Side-chain swaps in a minibinder against a beta sliding clamp domain

This site posed a mixed chemical problem: a strand edge with backbone groups free to hydrogen bond, nonpolar and aromatic side chains to cover, and charges of both signs nearby. The target was the DNA polymerase III beta sliding clamp C-terminal domain-containing protein from Parcubacteria bacterium DG_74_2. All structures here were predicted, and every verdict on binding was computed from them rather than measured.

Target sequence: MKENTRIIPKKYETQLILNRNEFLNKIKTASLFSGKTNEIKLKAVPSKKELEIFSQSPELGENKSSLPCKITGKEIKVSFNWKFLIEGLANIKSSEVNFEMNKEEGPSVLKPVGDATYLYVVMPIKAD

Starting binder, 76 residues: MKLPRDDEDGGILQAAMRIVLEDGKYYVRKQAEVEDDDDEIEEESVDIEFDADEDIEDIIDGFFKFIEQFADLINQ

Co-folded model of the target and the binder:
Amino acid sequence: MKENTRIIPKKYETQLILNRNEFLNKIKTASLFSGKTNEIKLKAVPSKKELEIFSQSPELGENKSSLPCKITGKEIKVSFNWKFLIEGLANIKSSEVNFEMNKEEGPSVLKPVGDATYLYVVMPIKAD
Amino acid sequence: MKLPRDDEDGGILQAAMRIVLEDGKYYVRKQAEVEDDDDEIEEESVDIEFDADEDIEDIIDGFFKFIEQFADLINQ
């Protein structure tokens, strides 16, 4: 059964405001430890006001880092392809980005804070 | 939408869409990484322009239809 062939999210589960350069740089660092799937795991932790970034591969070990963020919503953990995230962020020139995440079934959205002319939609990838 | 999970391994692995509004037009790029029957990964990309009076929700719906076409190719 193909129950999720058409999903249009109406609301986002969790919204983050992040420093754009710090987020991009930490993704680039995490990408150096990712496996063949280009997977990185992002975990928004409202109680710490942090986004945790994790990656691993058998050959290179693991990388875990975090950055401060403003979080609205619940704790969420989602995996993404770092290539797609880097591309989305590279086109953003603002100092802060709005990252809107959904539970594992919906797309996530990157938007520059203060710029309504750019929108980047990125799908999660399969979890572990 | 979460990408389909399938035991048979084939289909869309990852997808993204970029929308830029400039000079009264939406410039949209839709991208996907697709795994074929031989576990080879292929990249698919489509660039489209829309007049800015298009509803953004229709553009997003088009992204999901773009994703769906790769699921349909696996089932042929």
């Amino acid at each position: 059964m193909k129950e999720n062939t058409r999903i249009i999210p109406k609301k986002y589960e969790t919204q983050l405001i992040l420093n754009r350069n710090e987020f991009l740089n930490k993704i680039k660092t995490a990408s150096l430890f990712s496996g063949k799937t280009n997977e990185i795991k992002l975990k928004a932790v409202p109680s710490k006001k942090e986004l945790e970034i994790f990656s691993q591969s058998p050959e290179l070990g693991e990388n875990k880092s975090s950055l401060p963020c403003k979080i609205t919503g619940k704790e969420i953990k989602v995996s993404f392809n770092w290539k797609f995230l880097i591309e989305g962020l590279a086109n953003i020139k603002s100092s802060e980005v709005n990252f809107e995440m959904n539970k594992e079934e919906g797309p996530s959205v990157l938007k520059p804070v203060g710029d309504a002319t750019y929108l980047y939609v990125v799908m999660p990838i399969k979890a572990d | 939408m979460k990408l389909p999970r399938d035991d048979e391994d084939g289909g869309i692995l990852q997808a993204a869409m970029r929308i830029v509004l400039e000079d009264g037009k939406y410039y949209v790029r839709k991208q996907a990484e697709v795994e074929d029957d031989d576990d080879e990964i292929e990249e698919e990309s489509v660039d489209i322009e829309f007049d800015a009076d298009e509803d953004i929700e229709d553009i997003i719906d088009g992204f999901f239809k773009f994703i769906e076409q790769f699921a349909d190719l696996i089932n042929q």

In the starting model, binder residues A15, M17, I19 and L21 on the first strand paired, backbone to backbone, with target M123, V121, L119 and T117. Each mutant was made from the baseline, meaning the best design at that point, and compared with it.

1. I12V rendered the binder more potent in predicted binding. On the first strand, I12 had made no lasting contact, whereas the shorter valine rested against target I125. The pose shifted, and binder D39 gained a salt bridge to target K36, so the benefit may have come from reseating as well as nonpolar packing. The swap was carried forward.

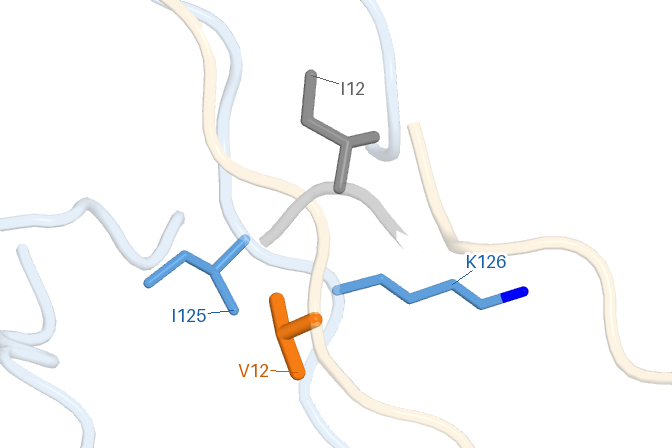
I12V beside target I125 and K126, with the old binder laid onto the new pose, the old side chain gray, the new one orange and target residues blue. Only one of the repeated predictions is pictured each time, with dashes for its possible hydrogen bonds; the text counts only contacts that most of the models share.

2. The Q31E mutant was compared with the baseline, and its predicted binding was judged far worse. Q31, on the second strand, had hydrogen bonded to target E87. Glutamate replaced the amide donor with a negative charge beside another, a likely penalty even though binder R18 gained a salt bridge to E87. The swap was dropped.

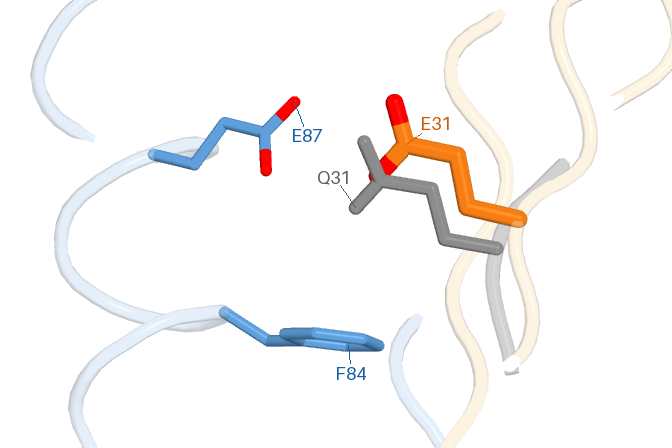
Q31E with target F84 and E87.

3. With A16G in place, the modelled binder appeared to underperform the baseline badly. On the first strand, A16 had nestled against target F84, Y120 and V122, and the mutant could not be placed reliably. Glycine removes the methyl group and loosens the backbone, either of which may have mattered in this background. The baseline stood.

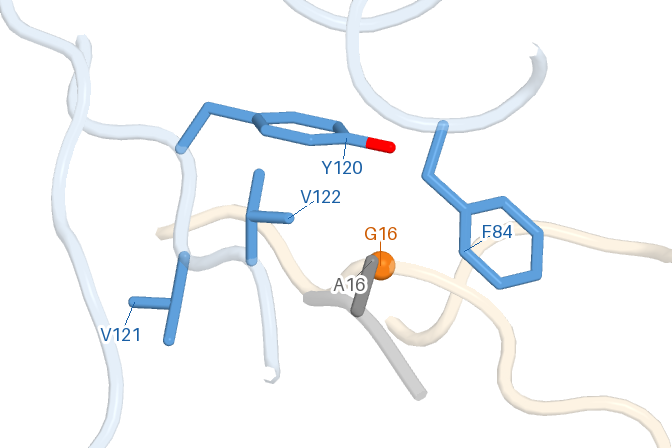
A16G with target F84, Y120, V121 and V122.

4. Carrying M17V, the binder was predicted to bind the target much less readily. M17 had both paired with the backbone of target V121 and packed against that residue, but no dependable pose emerged with valine. A short, branched side chain may have been a poor substitute for long, flexible methionine. The swap was discarded.

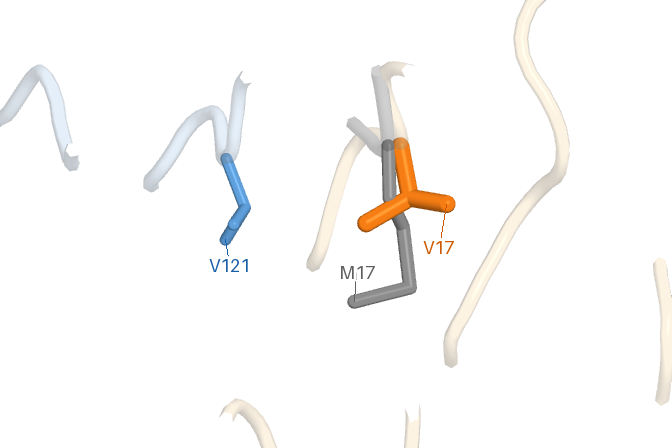
M17V with target V121.

5. R5V rendered the binder far less potent in the prediction. R5, in the binder's opening loop, had formed a salt bridge with target D128, which uncharged valine cannot do. That loss possibly contributed, although the mutant's placement was too uncertain to show new contacts. Arginine was retained.

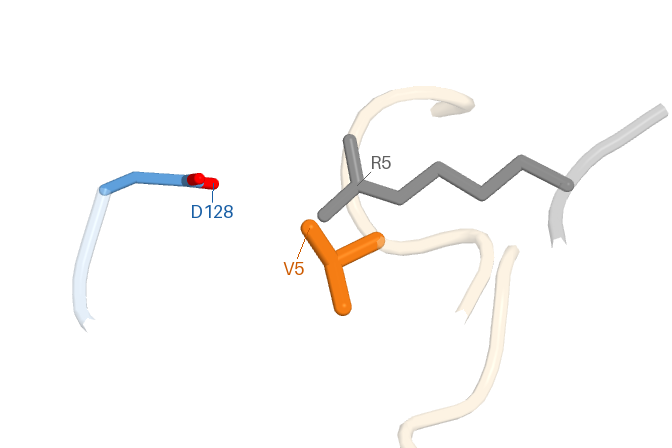
R5V with target D128, the mutant laid onto the earlier design's pose.

6. The M17F mutant was set against the baseline, and its computed binding was judged far worse. Methionine had lain against target V121, while phenylalanine gave no trustworthy pose. Nonpolar character alone seemed insufficient here, perhaps because a rigid ring could not adapt to the space. The baseline was unchanged.

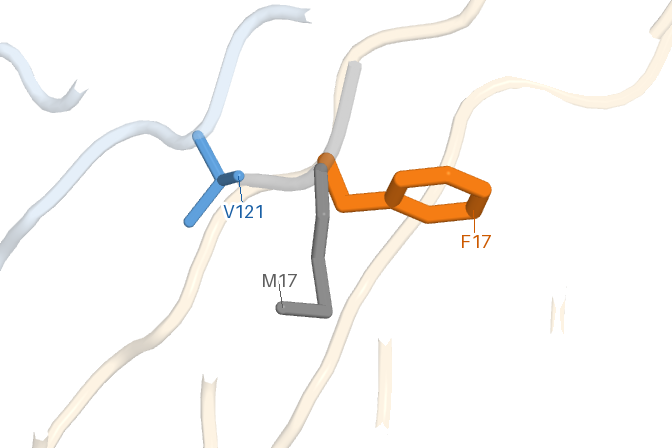
M17F with target V121.

7. With D9K/Q31E in place, the binder appeared to fall far short of the baseline in predicted binding. Loop position 9 had no stable target contact with either charge, while E31 again traded a hydrogen bond for likely repulsion from target E87. The pose moved, and binder A15 stopped packing against target M123. Neither swap was kept.

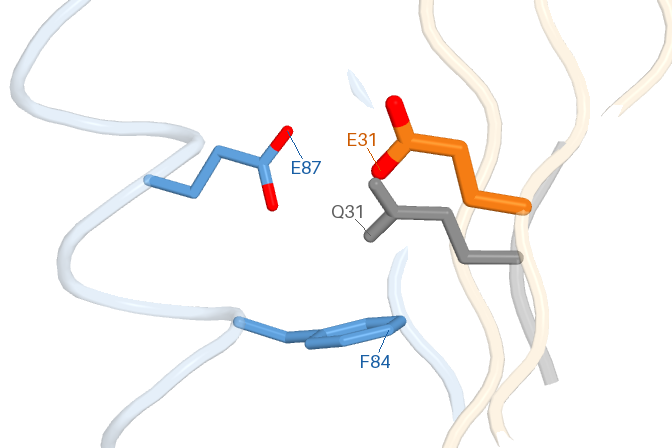
The Q31E swap of D9K/Q31E, with target F84 and E87.

8. Given E35D, the binder was expected to bind much less readily. E35, on the second strand, had only grazed target K36, yet shortening it while keeping its charge left the complex without a credible arrangement. So faint a contact did not explain so large a loss. The swap was dropped.

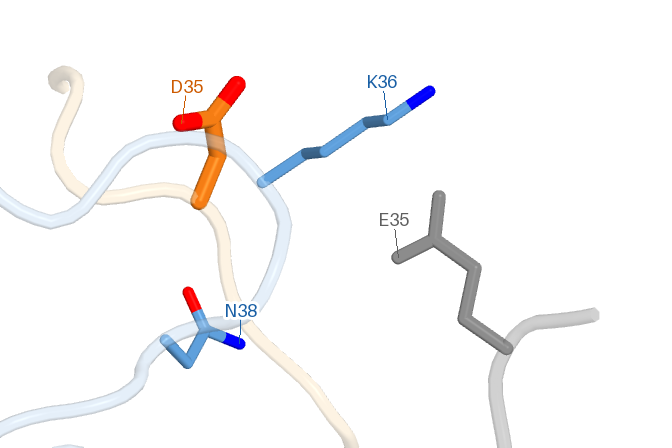
E35D with target K36 and N38, the mutant laid onto the earlier design's pose.

9. L3Y/M17V rendered the modelled binder far less potent. Loop residue L3 had no persistent contact in the baseline, M17 had sat against target V121, and the mutant could not be positioned with confidence. M17V alone had already done much the same, and tyrosine offered no evident rescue. Both swaps were discarded.

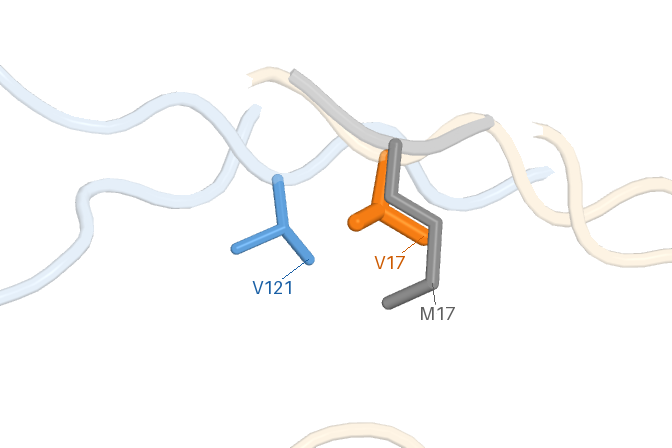
The M17V swap of L3Y/M17V, with target V121.

10. The R29H/E35L mutant was weighed against the baseline, and its predicted binding was judged better. On the second strand, position 29 gave up a glancing contact with target E87, while position 35 went from brushing target K36 to packing against T37 and N38. Leucine plausibly covered that loop better than a charged side chain, though neither swap was tested alone. Binder A15 lost its packing with target M123, and binder D39 its salt bridge to target K36. Both swaps entered the baseline.

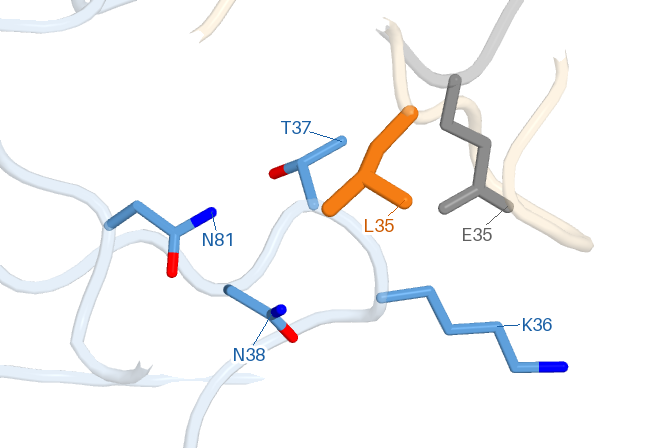
The E35L swap of R29H/E35L, with target K36, T37, N38 and N81.

11. With K2P/M17V in place, the binder appeared to trail the baseline by a wide computed margin. V17 kept the backbone bond to target V121 but lost the packing. In a shifted pose, the opening loop gained contacts from binder P2, L3 and R5 to target E105, K126 and D128, respectively. Binder V12 and Q14, however, left target I125, and Q14 lost its hydrogen bond to the target T37 backbone. The loop's gains apparently could not offset the strand's losses, and the pair was dropped.

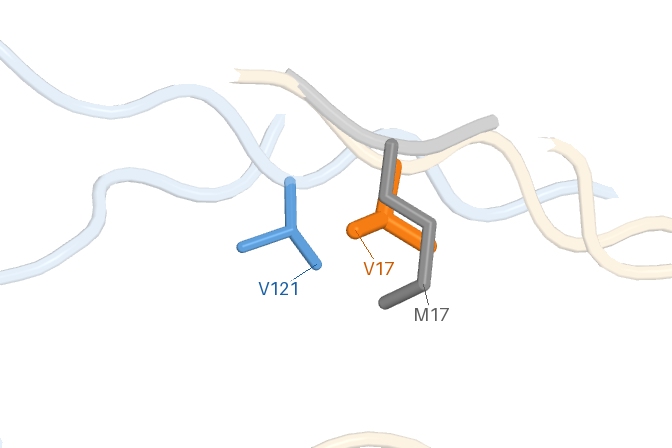
The M17V swap of K2P/M17V, with target V121.

12. Bearing D7V/Q31E, the binder was predicted to bind about as before. Loop position 7 made no steady contact either way. Residue 31 stayed against target F84 but exchanged its hydrogen bond to target E87 for a meeting of like charges. Removing the charge at position 7 may have compensated, or this baseline may have been more tolerant; the contacts did not settle it. Neither swap was adopted.

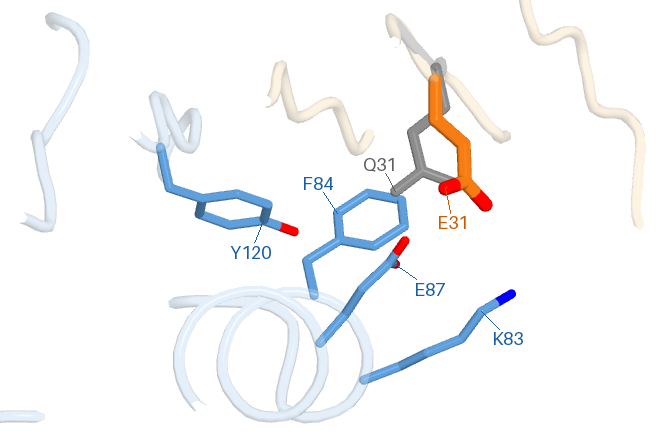
The Q31E swap of D7V/Q31E, with target K83, F84, E87 and Y120.

13. M17V/V20I rendered the binder far less potent by prediction. On the first strand, V17 retained both backbone pairing and packing with target V121, and I20 met target Y118 as valine had. The pose shifted, however, and binder L35 came away from target T37. The local contacts did not explain the drop, which may have reflected altered seating. The baseline stood.

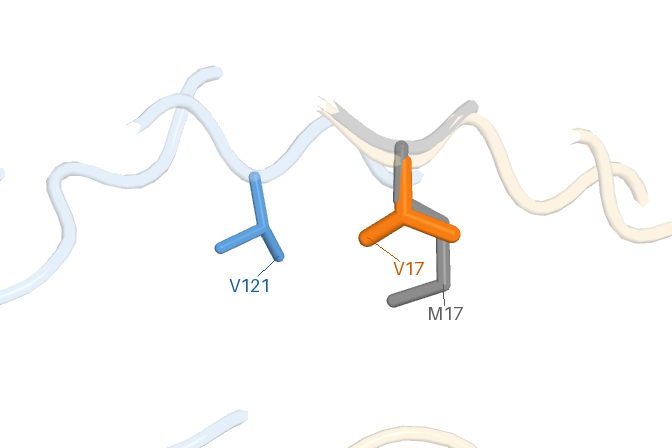
The M17V swap of M17V/V20I, with target V121.

14. The A16D/D36S mutant was compared with the baseline, and its modelled binding was judged far worse. A16 had faced target F84, Y120 and V122, while loop residue D36 had only skimmed target K36 and T37. No reliable pose remained. Burying aspartate among nonpolar groups seemed the likelier cause, but the swaps were not separated, and neither was kept.

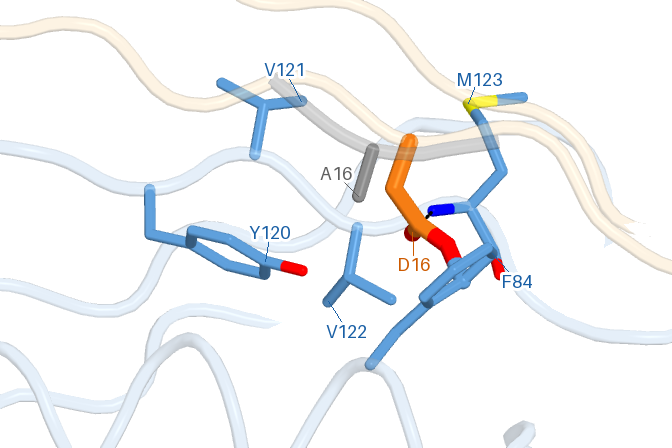
The A16D swap of A16D/D36S, with target F84, Y120, V121, V122 and M123.

15. With M17F in place, the binder appeared to underperform this newer baseline severely in the prediction. Methionine's fit against target V121 again gave way to an uncertain placement. The same result in two backgrounds suggested that the ring itself was poorly accommodated. Methionine stayed.

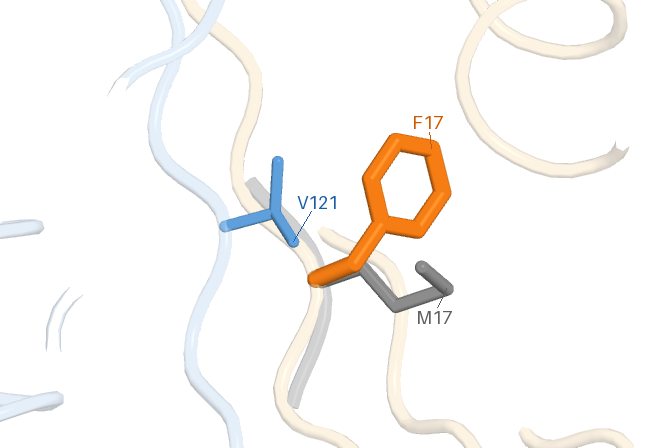
M17F beside target V121.

16. Carrying Q14S/A16G, the binder was predicted to bind more readily. On the first strand, S14 kept the hydrogen bond to target N81 and the packing with N81 and F84, but gave up glutamine's contacts with target T37 and I125. G16 only brushed the patch that alanine had packed against. Elsewhere, binder A15 regained packing with target M123, and binder E33 and D37 gained hydrogen bonds to target N81 and K36, respectively. Since A16G alone had fared badly in an earlier baseline, the two smaller residues may have settled into place jointly, though Q14S was never isolated. Both were carried forward.

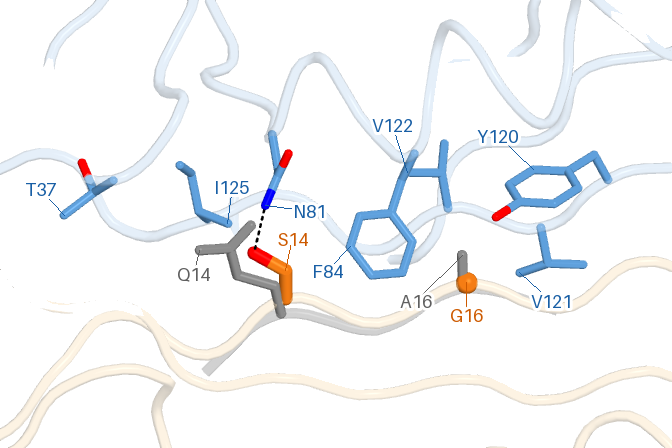
Q14S/A16G with target T37, N81, F84, Y120, V121, V122 and I125.

17. L13I/D55I rendered the binder less potent in computed binding. First-strand position 13 made only marginal contact with target I125 before and after, and loop position 55 held no stable contact. Binder E43 even gained a salt bridge to target K83, so the contacts left the decline unexplained. The pair was discarded.

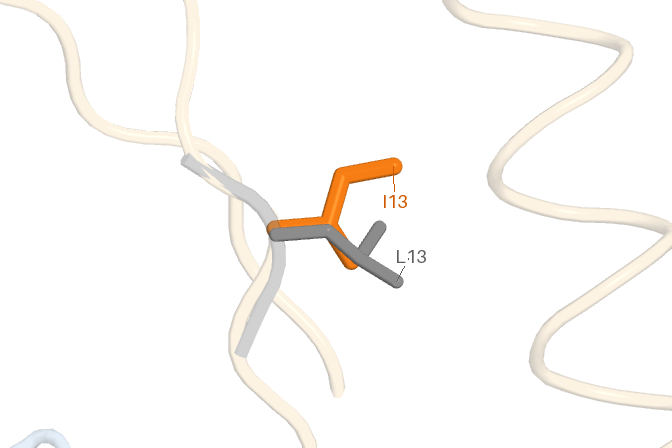
The L13I swap of L13I/D55I, with no target residue close enough to be drawn.

18. The L3Y/M17V mutant was set against the current baseline, and its predicted binding was judged far worse. Neither residue at loop position 3 engaged the target steadily, and V17 kept only the backbone bond to target V121. The pose shifted, with binder V12 leaving target T37 and I125 and binder L35 leaving T37. That lost packing probably outweighed a new salt bridge from binder E43 to target K83. Neither swap was kept.

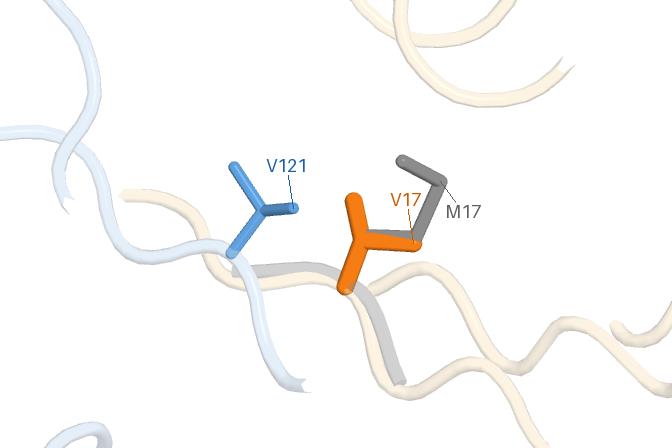
The M17V swap of L3Y/M17V, beside target V121.

19. With M17V/Q31E in place, the modelled binder appeared to lag far behind the baseline. V17 still paired with target V121 but no longer packed against it. E31 stayed on target F84 and hydrogen bonded to target Y120, yet lay near the like charge of E87. Binder E43 again bridged to target K83, while binder V12 lost target T37 and I125, and binder L35 lost T37. Either swap could have contributed, and both were dropped.

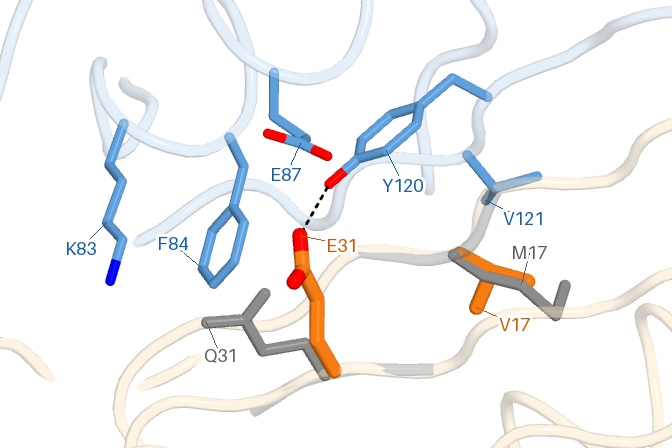
M17V/Q31E with target K83, F84, E87, Y120 and V121.

The best design overall carried I12V/Q14S/A16G/R29H/E35L. It was predicted to bind far better than the starting binder, and its interface was modelled with confidence.

Final binder: MKLPRDDEDGGVLSAGMRIVLEDGKYYVHKQAEVLDDDDEIEEESVDIEFDADEDIEDIIDGFFKFIEQFADLINQ

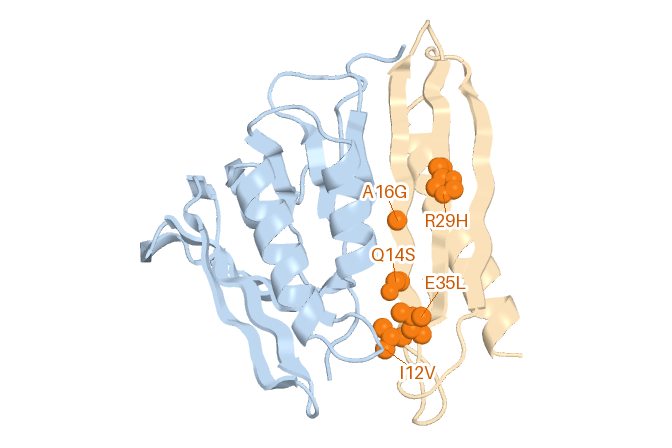
The whole final complex, with the target pale blue, the binder pale orange and side chains that differ from the start as orange spheres.

The predictions favored a binder strand paired along the target's edge, with A15, M17, I19 and L21 bonded to target M123, V121, L119 and T117. Flexible methionine was preferred at position 17, where every mutant with valine or phenylalanine fared far worse. Binder R18 and V20 covered target Y118, with R18 also reaching target Y120 and E87. Nonpolar F63, F64 and I67 on the binder's helix gathered around target M123, although they were never varied.

Around that core, the predictions favored valine at binder position 12, a small hydrogen-bonding serine at 14 together with glycine at 16, and leucine at 35, introduced with histidine at 29. Acidic binder E33 complemented target K83, and neutral glutamine at 31 was the safer neighbor for target E87. The choices to avoid were glycine at 16 on its own, aspartate at 35, valine in place of R5, probably aspartate at 16 and, in most settings tried, glutamate at 31.